Side-chain swaps in a minibinder against a Bacillaceae nitrous oxide reduction protein

The surface covered by the binder consisted mostly of loops, with exposed methionines, a tryptophan and several acidic and polar side chains. It belongs to a nitrous oxide reduction protein from Bacillaceae, and the sequence used may represent one domain of it. All structures and effects on binding were computed by structure prediction, and none was measured.

Target sequence: MRKILVYFIGIIILSGCAGTQSFEPVEINPEIDVCEICNMSIAHENYATEIISSEGDVFKFDDIGCMVEFLEKDKSLAKDKVAKQFVRDSETGEWLELKDAFHAFHPEFWTPMANGIVTFKDQERAESYMKEQGKGELYNYERFLKHQWSWKQ

Starting binder sequence: NKEKALELMEEFRKELMEIAKENLDPEARKEVRITARDVSTQFEINGPNGRLLKVALLKLRHVLDPVVESFSEEDRELVFERYDEIKALVQ

Backbone model:
Amino acid sequence: MRKILVYFIGIIILSGCAGTQSFEPVEINPEIDVCEICNMSIAHENYATEIISSEGDVFKFDDIGCMVEFLEKDKSLAKDKVAKQFVRDSETGEWLELKDAFHAFHPEFWTPMANGIVTFKDQERAESYMKEQGKGELYNYERFLKHQWSWKQ
Amino acid sequence: NKEKALELMEEFRKELMEIAKENLDPEARKEVRITARDVSTQFEINGPNGRLLKVALLKLRHVLDPVVESFSEEDRELVFERYDEIKALVQ
Repeated sequence: MRKILVYFIGIIILSGCAGTQSFEPVEINPEIDVCEICNMSIAHENYATEIISSEGDVFKFDDIGCMVEFLEKDKSLAKDKVAKQFVRDSETGEWLELKDAFHAFHPEFWTPMANGIVTFKDQERAESYMKEQGKGELYNYERFLKHQWSWKQ
Repeated sequence: NKEKALELMEEFRKELMEIAKENLDPEARKEVRITARDVSTQFEINGPNGRLLKVALLKLRHVLDPVVESFSEEDRELVFERYDEIKALVQ
């Protein structure tokens, strides 16, 4: 009776520990990490992005445009197998989920892959950047999804 | 002619890193080294007529522009002369 109860408690504890999968971004090493789609070094860490698959695989990119291109062109990862898409605030380097990000867009804004989409944790930061630059369009996630990529034609 | 272009790029990277070692702090040197390396990598993978080679050159220029003011005038002229030679290889 007591040994059976201890064994049953141990099973419950193991199930609890294994019941939640956390998908966290992996830190970038610019000396060795290369973009999955373009094979360039991820030299500008504040622009880096990551996809984490439901299997736990991590795909790293040198900016947001390469991440989108990977999902659209690379058939090795189906879109329904994406668990998380991480981007970084371009000013602070803080990781955040793509769906929660705001962006300032202008074709003249410098980005590592020349897409002109600069990412921020919140709307006020994106607006401040555009005010400082004197140009650009604010993107929330819904507007970002409608962006016209040059490689899509 | 690909081997000749790669030799030109290797000479440029060596010259650039000698100048960078004398004039730039370690973080700026790292950024120059990595972005210059990417130019060679893209040329090796895609040859002279790739979009990604053009992007790699733009990234290197973006990294160089704020730091070349710390170079001597002679070194700055050499770096841009070499950069323009490599850029001319791009179709």

The 91-residue binder met the target with its second and third helices. Helix 2 ran along target P30, E31 and the stretch from C38 to H44, while helix 3 lay over target C38, M40, D62, W110, P112 and M113. Each variant was made from and compared with the parent sequence, meaning the best design up to that point. All swaps were in the binder.

The first variant carried D38Q in helix 2. Binder D38 had packed against target M40 and S41 and formed hydrogen bonds to both the side chain and the backbone of S41. The swap was predicted to destabilize the complex strongly. No reliable bound arrangement emerged, possibly because the longer, neutral glutamine could not reproduce the paired hydrogen bonds of the short carboxylate.

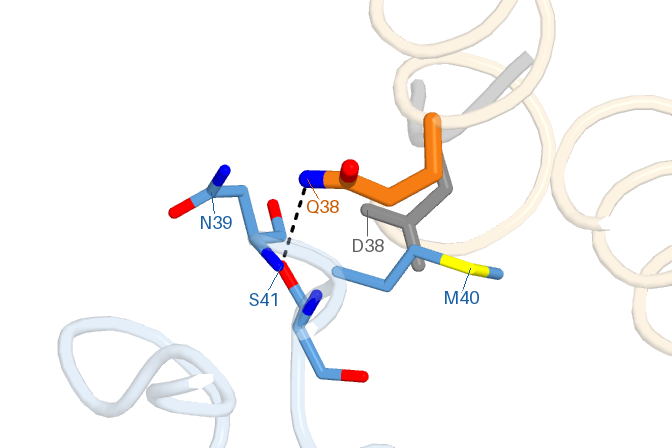
The D38Q swap beside target N39, M40 and S41, with the old side chain in gray, the new one in orange and target residues in blue. These views use one predicted model apiece and draw its polar contacts as dashes; some don't hold up in repeat predictions, and the text doesn't count them.

D38T replaced the same S41-bonded aspartate with a small, branched alcohol. The predicted effect was strongly negative, and the binder's placement was again uncertain. A single hydroxyl was probably a poor substitute for two charged oxygens able to accept hydrogen bonds.

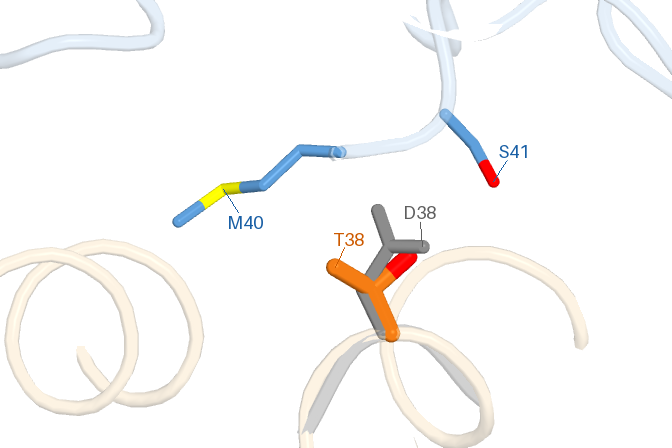
D38T, laid onto the parent's pose, with target M40 and S41.

Q42D altered the next turn of helix 2, where the glutamine had hydrogen-bonded to the backbone of target C38 and rested against M40. This swap was expected to hurt binding. The aspartate only grazed M40, and the hydrogen bond was gone. Being shorter and unable to donate a hydrogen bond, it presumably could not engage the backbone as the amide had.

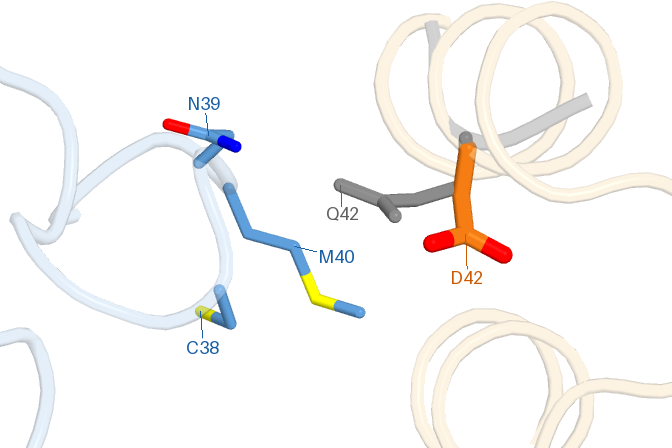
Q42D with target C38, N39 and M40.

Q42I was combined with H62I, exchanging the glutamine at target C38 and M40 along with the helix 3 histidine that lay against target W110. The pair was expected to hurt considerably, and no dependable model of the complex resulted. Isoleucine offers neither a hydrogen-bonding group nor a flat ring, but the two losses could not be separated.

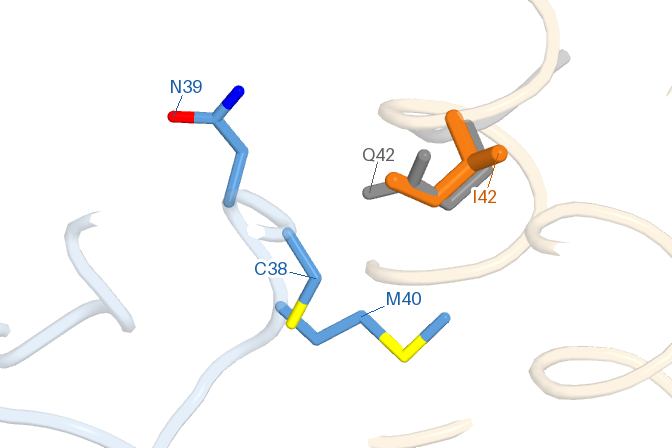
Q42I with target C38, N39 and M40.

Q42R put a long, positively charged side chain in place of the glutamine bonded to the target C38 backbone. A large destabilization was predicted, with no well-defined binding position. Arginine can donate hydrogen bonds, so the result suggested that this site also depended on the size or neutrality of glutamine.

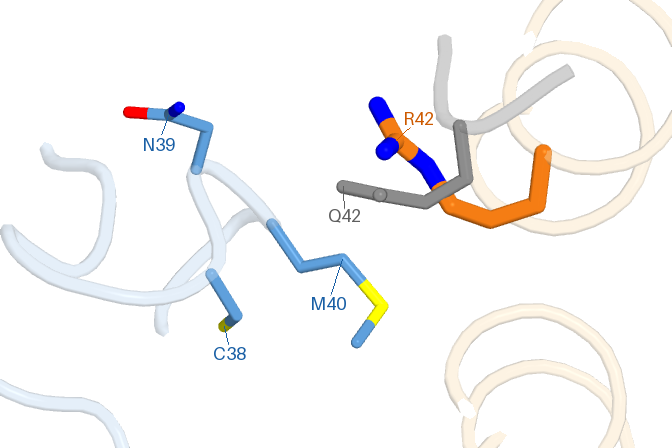
Q42R with target C38, N39 and M40.

Another variant joined D38L and H62D, changing the binder's contacts with target M40 and S41 and with target W110. Its predicted effect was large and negative, and the binder could not be placed with confidence. Leucine cannot hydrogen-bond to S41, and aspartate is an unlikely packing partner for tryptophan. Either swap could have been responsible.

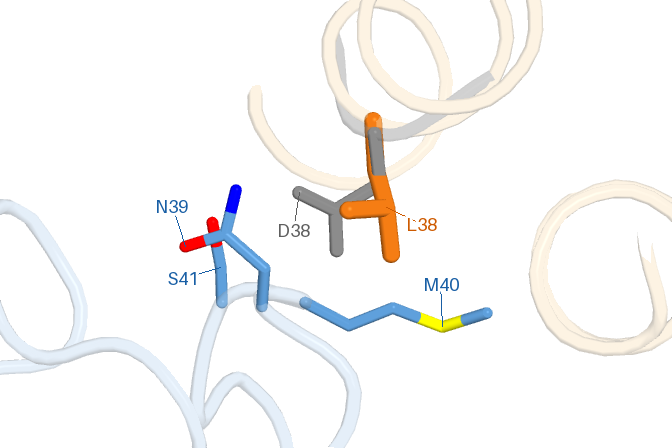
D38L, laid onto the parent's pose, with target N39, M40 and S41.

R33N and H62I were tested together. Binder R33, in helix 2, had formed a salt bridge with target E31, and H62 had packed against target W110. The variant was predicted to destabilize the complex. N33 made no persistent contact, whereas I62 still lay against W110. The lost salt bridge was a plausible cause, although a cost from the isoleucine could not be excluded.

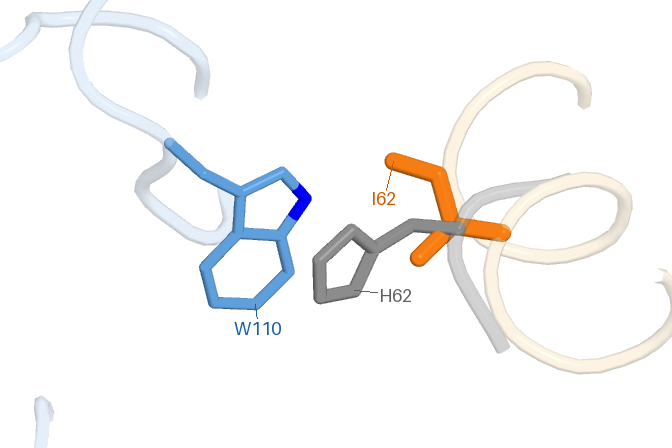
H62I with target W110.

E31L changed the binder's own E31, a helix 2 glutamate that had hydrogen-bonded to target H44. The predicted effect was positive. The leucine packed against target A43 instead, and covering that small nonpolar side chain was probably worth more than a hydrogen bond made in competition with water. This variant became the parent sequence.

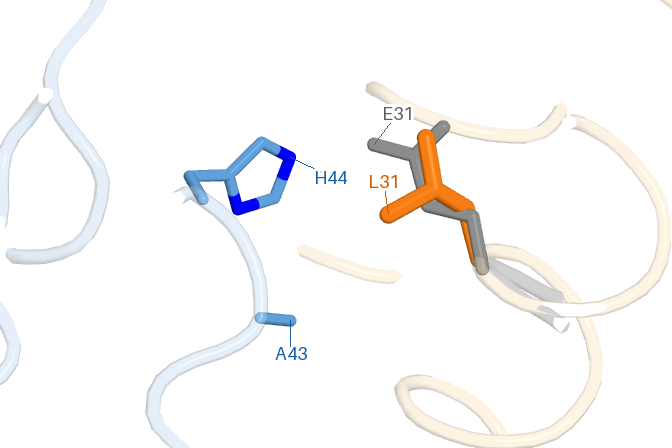
E31L with target A43 and H44.

H62Q, made on the new parent, replaced the histidine lying against target W110 with an amide. It was expected to hurt binding substantially. The glutamine nevertheless packed against W110 and added a hydrogen bond to it, so the contacts did not explain the result.

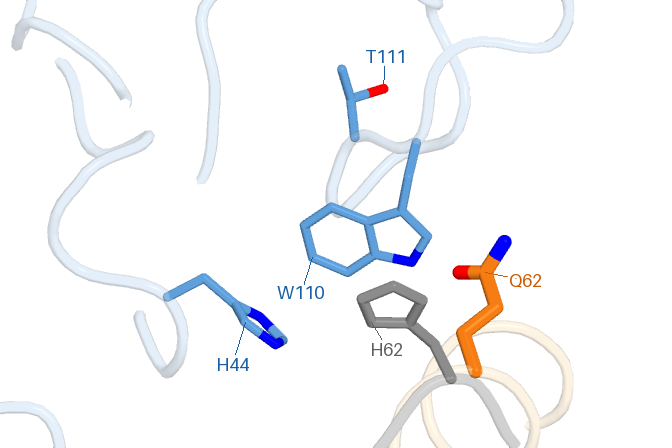
H62Q with target H44, W110 and T111.

K30L was paired with L52F. Binder K30, in helix 2, had leaned on target E31, and L52, in helix 3, had packed against target C38 and M40. Together the swaps were predicted to stabilize the complex greatly. L30 kept the contact with E31, while F52 spread across target I37, C38 and M113. Elsewhere, binder I34 gained contacts with target S41 and A43, binder V55 lost M40, and binder R51 came close to the like-charged target K73. The larger ring may have covered the hydrophobic patch more fully, but neither swap was tested alone. Both joined E31L in the parent sequence.

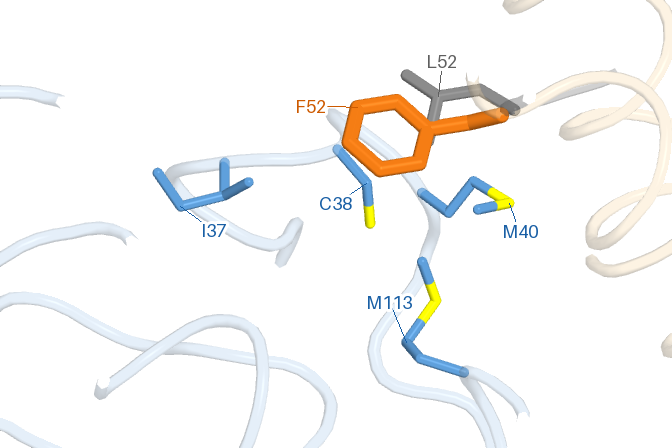
L52F with target I37, C38, M40 and M113.

D38W introduced a bulky aromatic residue where the aspartate had contacted target M40 and bonded to S41. The prediction was a marked destabilization, with no credible docked arrangement. As with the other replacements at this position, loss of the compact carboxylate was the likely cause, and crowding may have added to it.

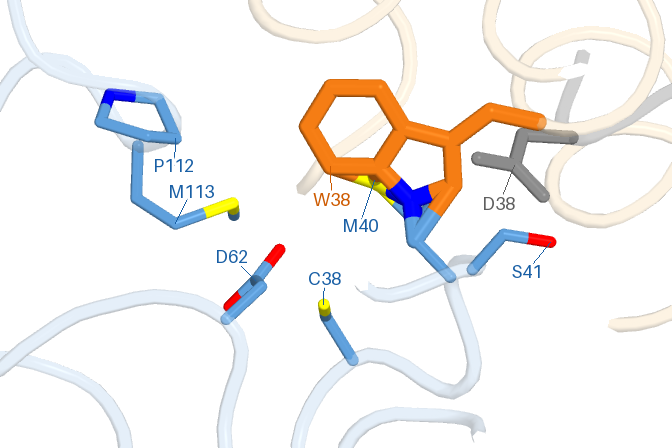
D38W with target C38, M40, S41, D62, P112 and M113.

Q42W and H62V were introduced together. Q42 had held the target C38 backbone and touched M40, and in this parent H62 both packed against and hydrogen-bonded to target W110. The predicted effect was heavily negative, leaving the binder's position unresolved. The result was consistent with a need for glutamine at position 42, though valine also gave up the hydrogen bond to W110.

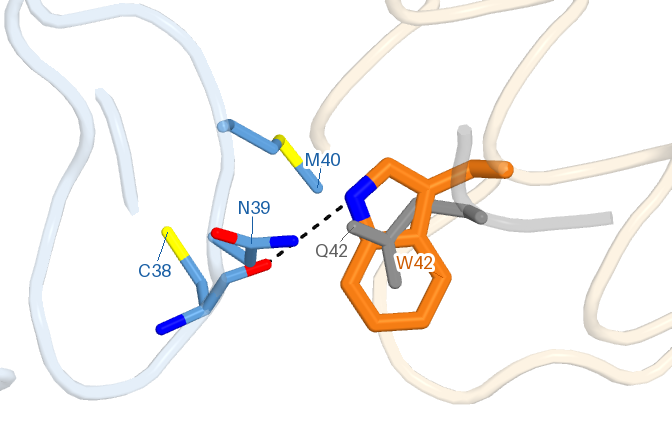
Q42W with target C38, N39 and M40.

R51E was combined with F52L. Binder R51, in the loop before helix 3, had formed a salt bridge with target E69 while lying near K73, and F52 had covered target I37, C38 and M113. This combination was expected to hurt a great deal. E51 found no lasting partner, L52 touched only C38 and M40, and binder V55 regained M40. The charge reversal ended the like-charge pairing with K73 but sacrificed the salt bridge, and this loss, the smaller hydrophobic footprint or both probably accounted for the decline.

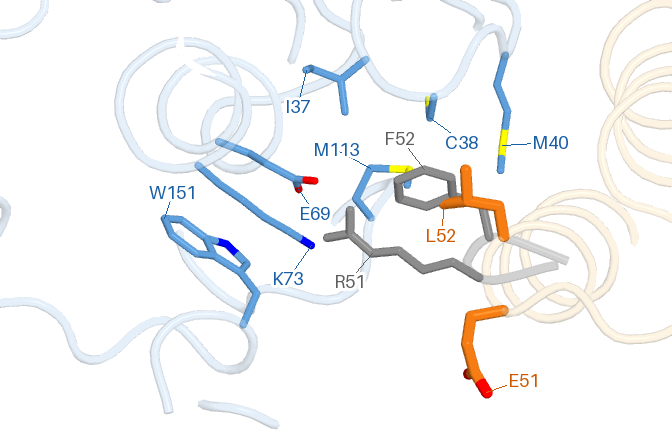
F52L and R51E with target I37, C38, M40, E69, K73, M113 and W151.

R51Q with F52Y changed the same two residues, the arginine paired with target E69 and the ring on target I37, C38 and M113. These swaps were predicted to destabilize the complex severely. Q51 only brushed K73. Y52 packed against C38, M40 and M113 and hydrogen-bonded to E69, but no longer contacted I37. The new hydrogen bond apparently did not make up for the lost salt bridge, the shifted packing or both.

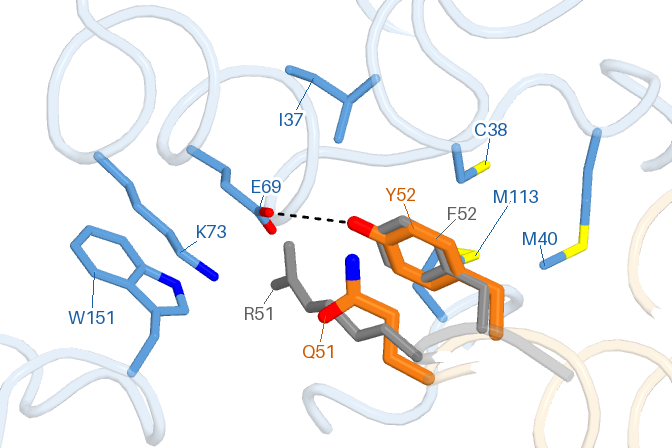
F52Y and R51Q with target I37, C38, M40, E69, K73, M113 and W151.

T41N accompanied F52L in the next variant. Binder T41, in helix 2, had made only glancing contact with target N39, while F52 had packed against target I37, C38 and M113. The predicted effect was sharply negative. N41 had no consistent contact, and L52 touched only M40. Binder V55 regained M40 and K59 bonded to the target S41 backbone, but binder R37 lost its hydrogen bond to the target E31 backbone and R51 moved away from K73. Because T41 had been peripheral, removal of the ring was the likelier cause, though it was not isolated.

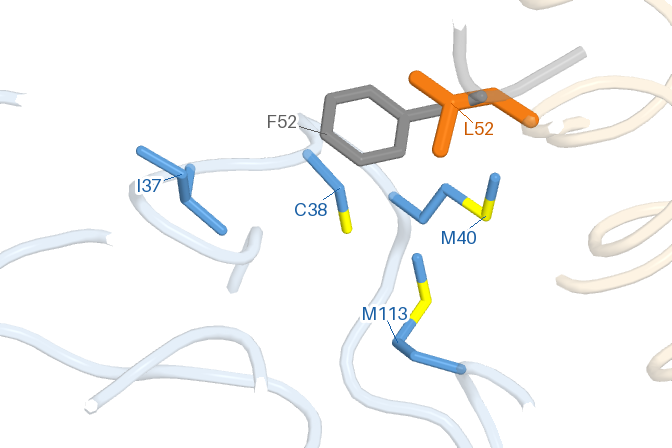
F52L with target I37, C38, M40 and M113.

K59A shortened a helix 3 lysine that had formed a salt bridge with target D62 and packed against P112. The swap was expected to hurt badly, and no trustworthy complex was obtained. The lysine probably served two purposes, pairing its charge with the aspartate and laying its carbon chain against the proline, and alanine could do neither.

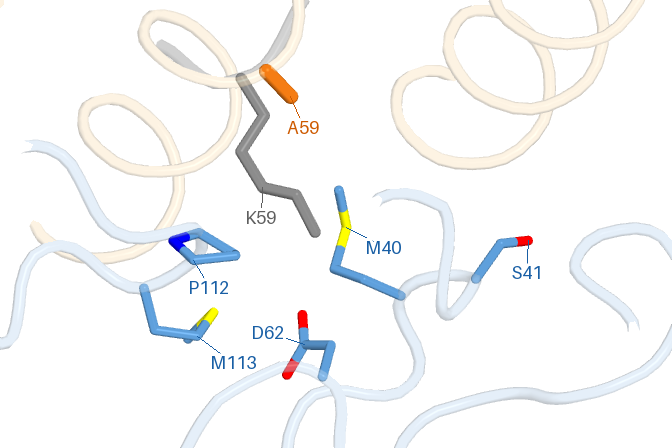
K59A with target M40, S41, D62, P112 and M113.

I34L exchanged a helix 2 isoleucine, which had packed against target P30, S41 and A43, for its isomer. This swap was expected to help. L34 touched the same three residues, and binder K59 gained a contact with target H44. The contacts explained little of the gain, although leucine's different branching and greater preference for helices may have improved the fit. I34L was retained in the parent sequence.

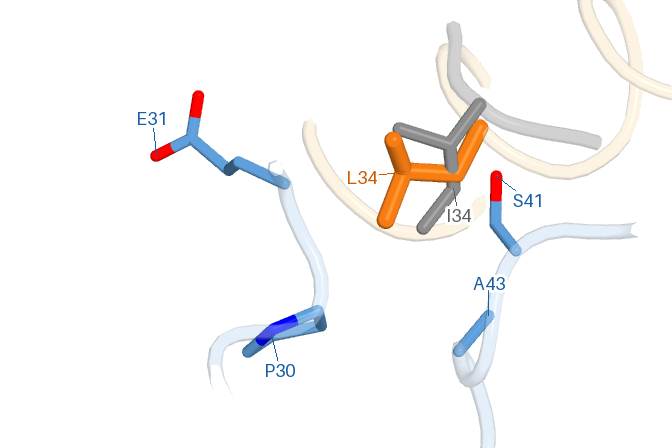
I34L with target P30, E31, S41 and A43.

The best design overall carried K30L, E31L, I34L and L52F and was predicted to form a far more stable complex than the starting binder, with a confidently modelled interface.

Final binder sequence: NKEKALELMEEFRKELMEIAKENLDPEARLLVRLTARDVSTQFEINGPNGRFLKVALLKLRHVLDPVVESFSEEDRELVFERYDEIKALVQ

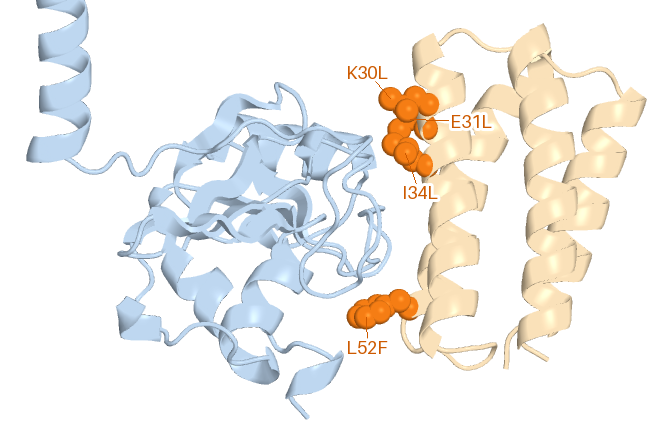
The whole final complex, with the target in pale blue, the binder in pale orange and the side chains that differ from the start as orange spheres.

For this target, the predictions favored a few specific polar contacts surrounded by hydrophobic packing. The polar contacts were a short carboxylate at binder position 38 for target S41, glutamine at 42 for the target C38 backbone, and lysine at 59 for target D62 and P112. Histidine at 62 was preferred over glutamine against target W110. Arginines at 33 and 51, paired with target E31 and E69, also appeared worth keeping, although each was changed only alongside another swap. For packing, the predictions favored leucines at 31 and 34 around target A43 and P30, and phenylalanine at 52 over target I37, C38, M40 and M113, a gain obtained together with leucine at 30. They argued against replacing D38 or Q42, truncating K59 and, less directly, shrinking the ring at 52 or adding a hydroxyl to it.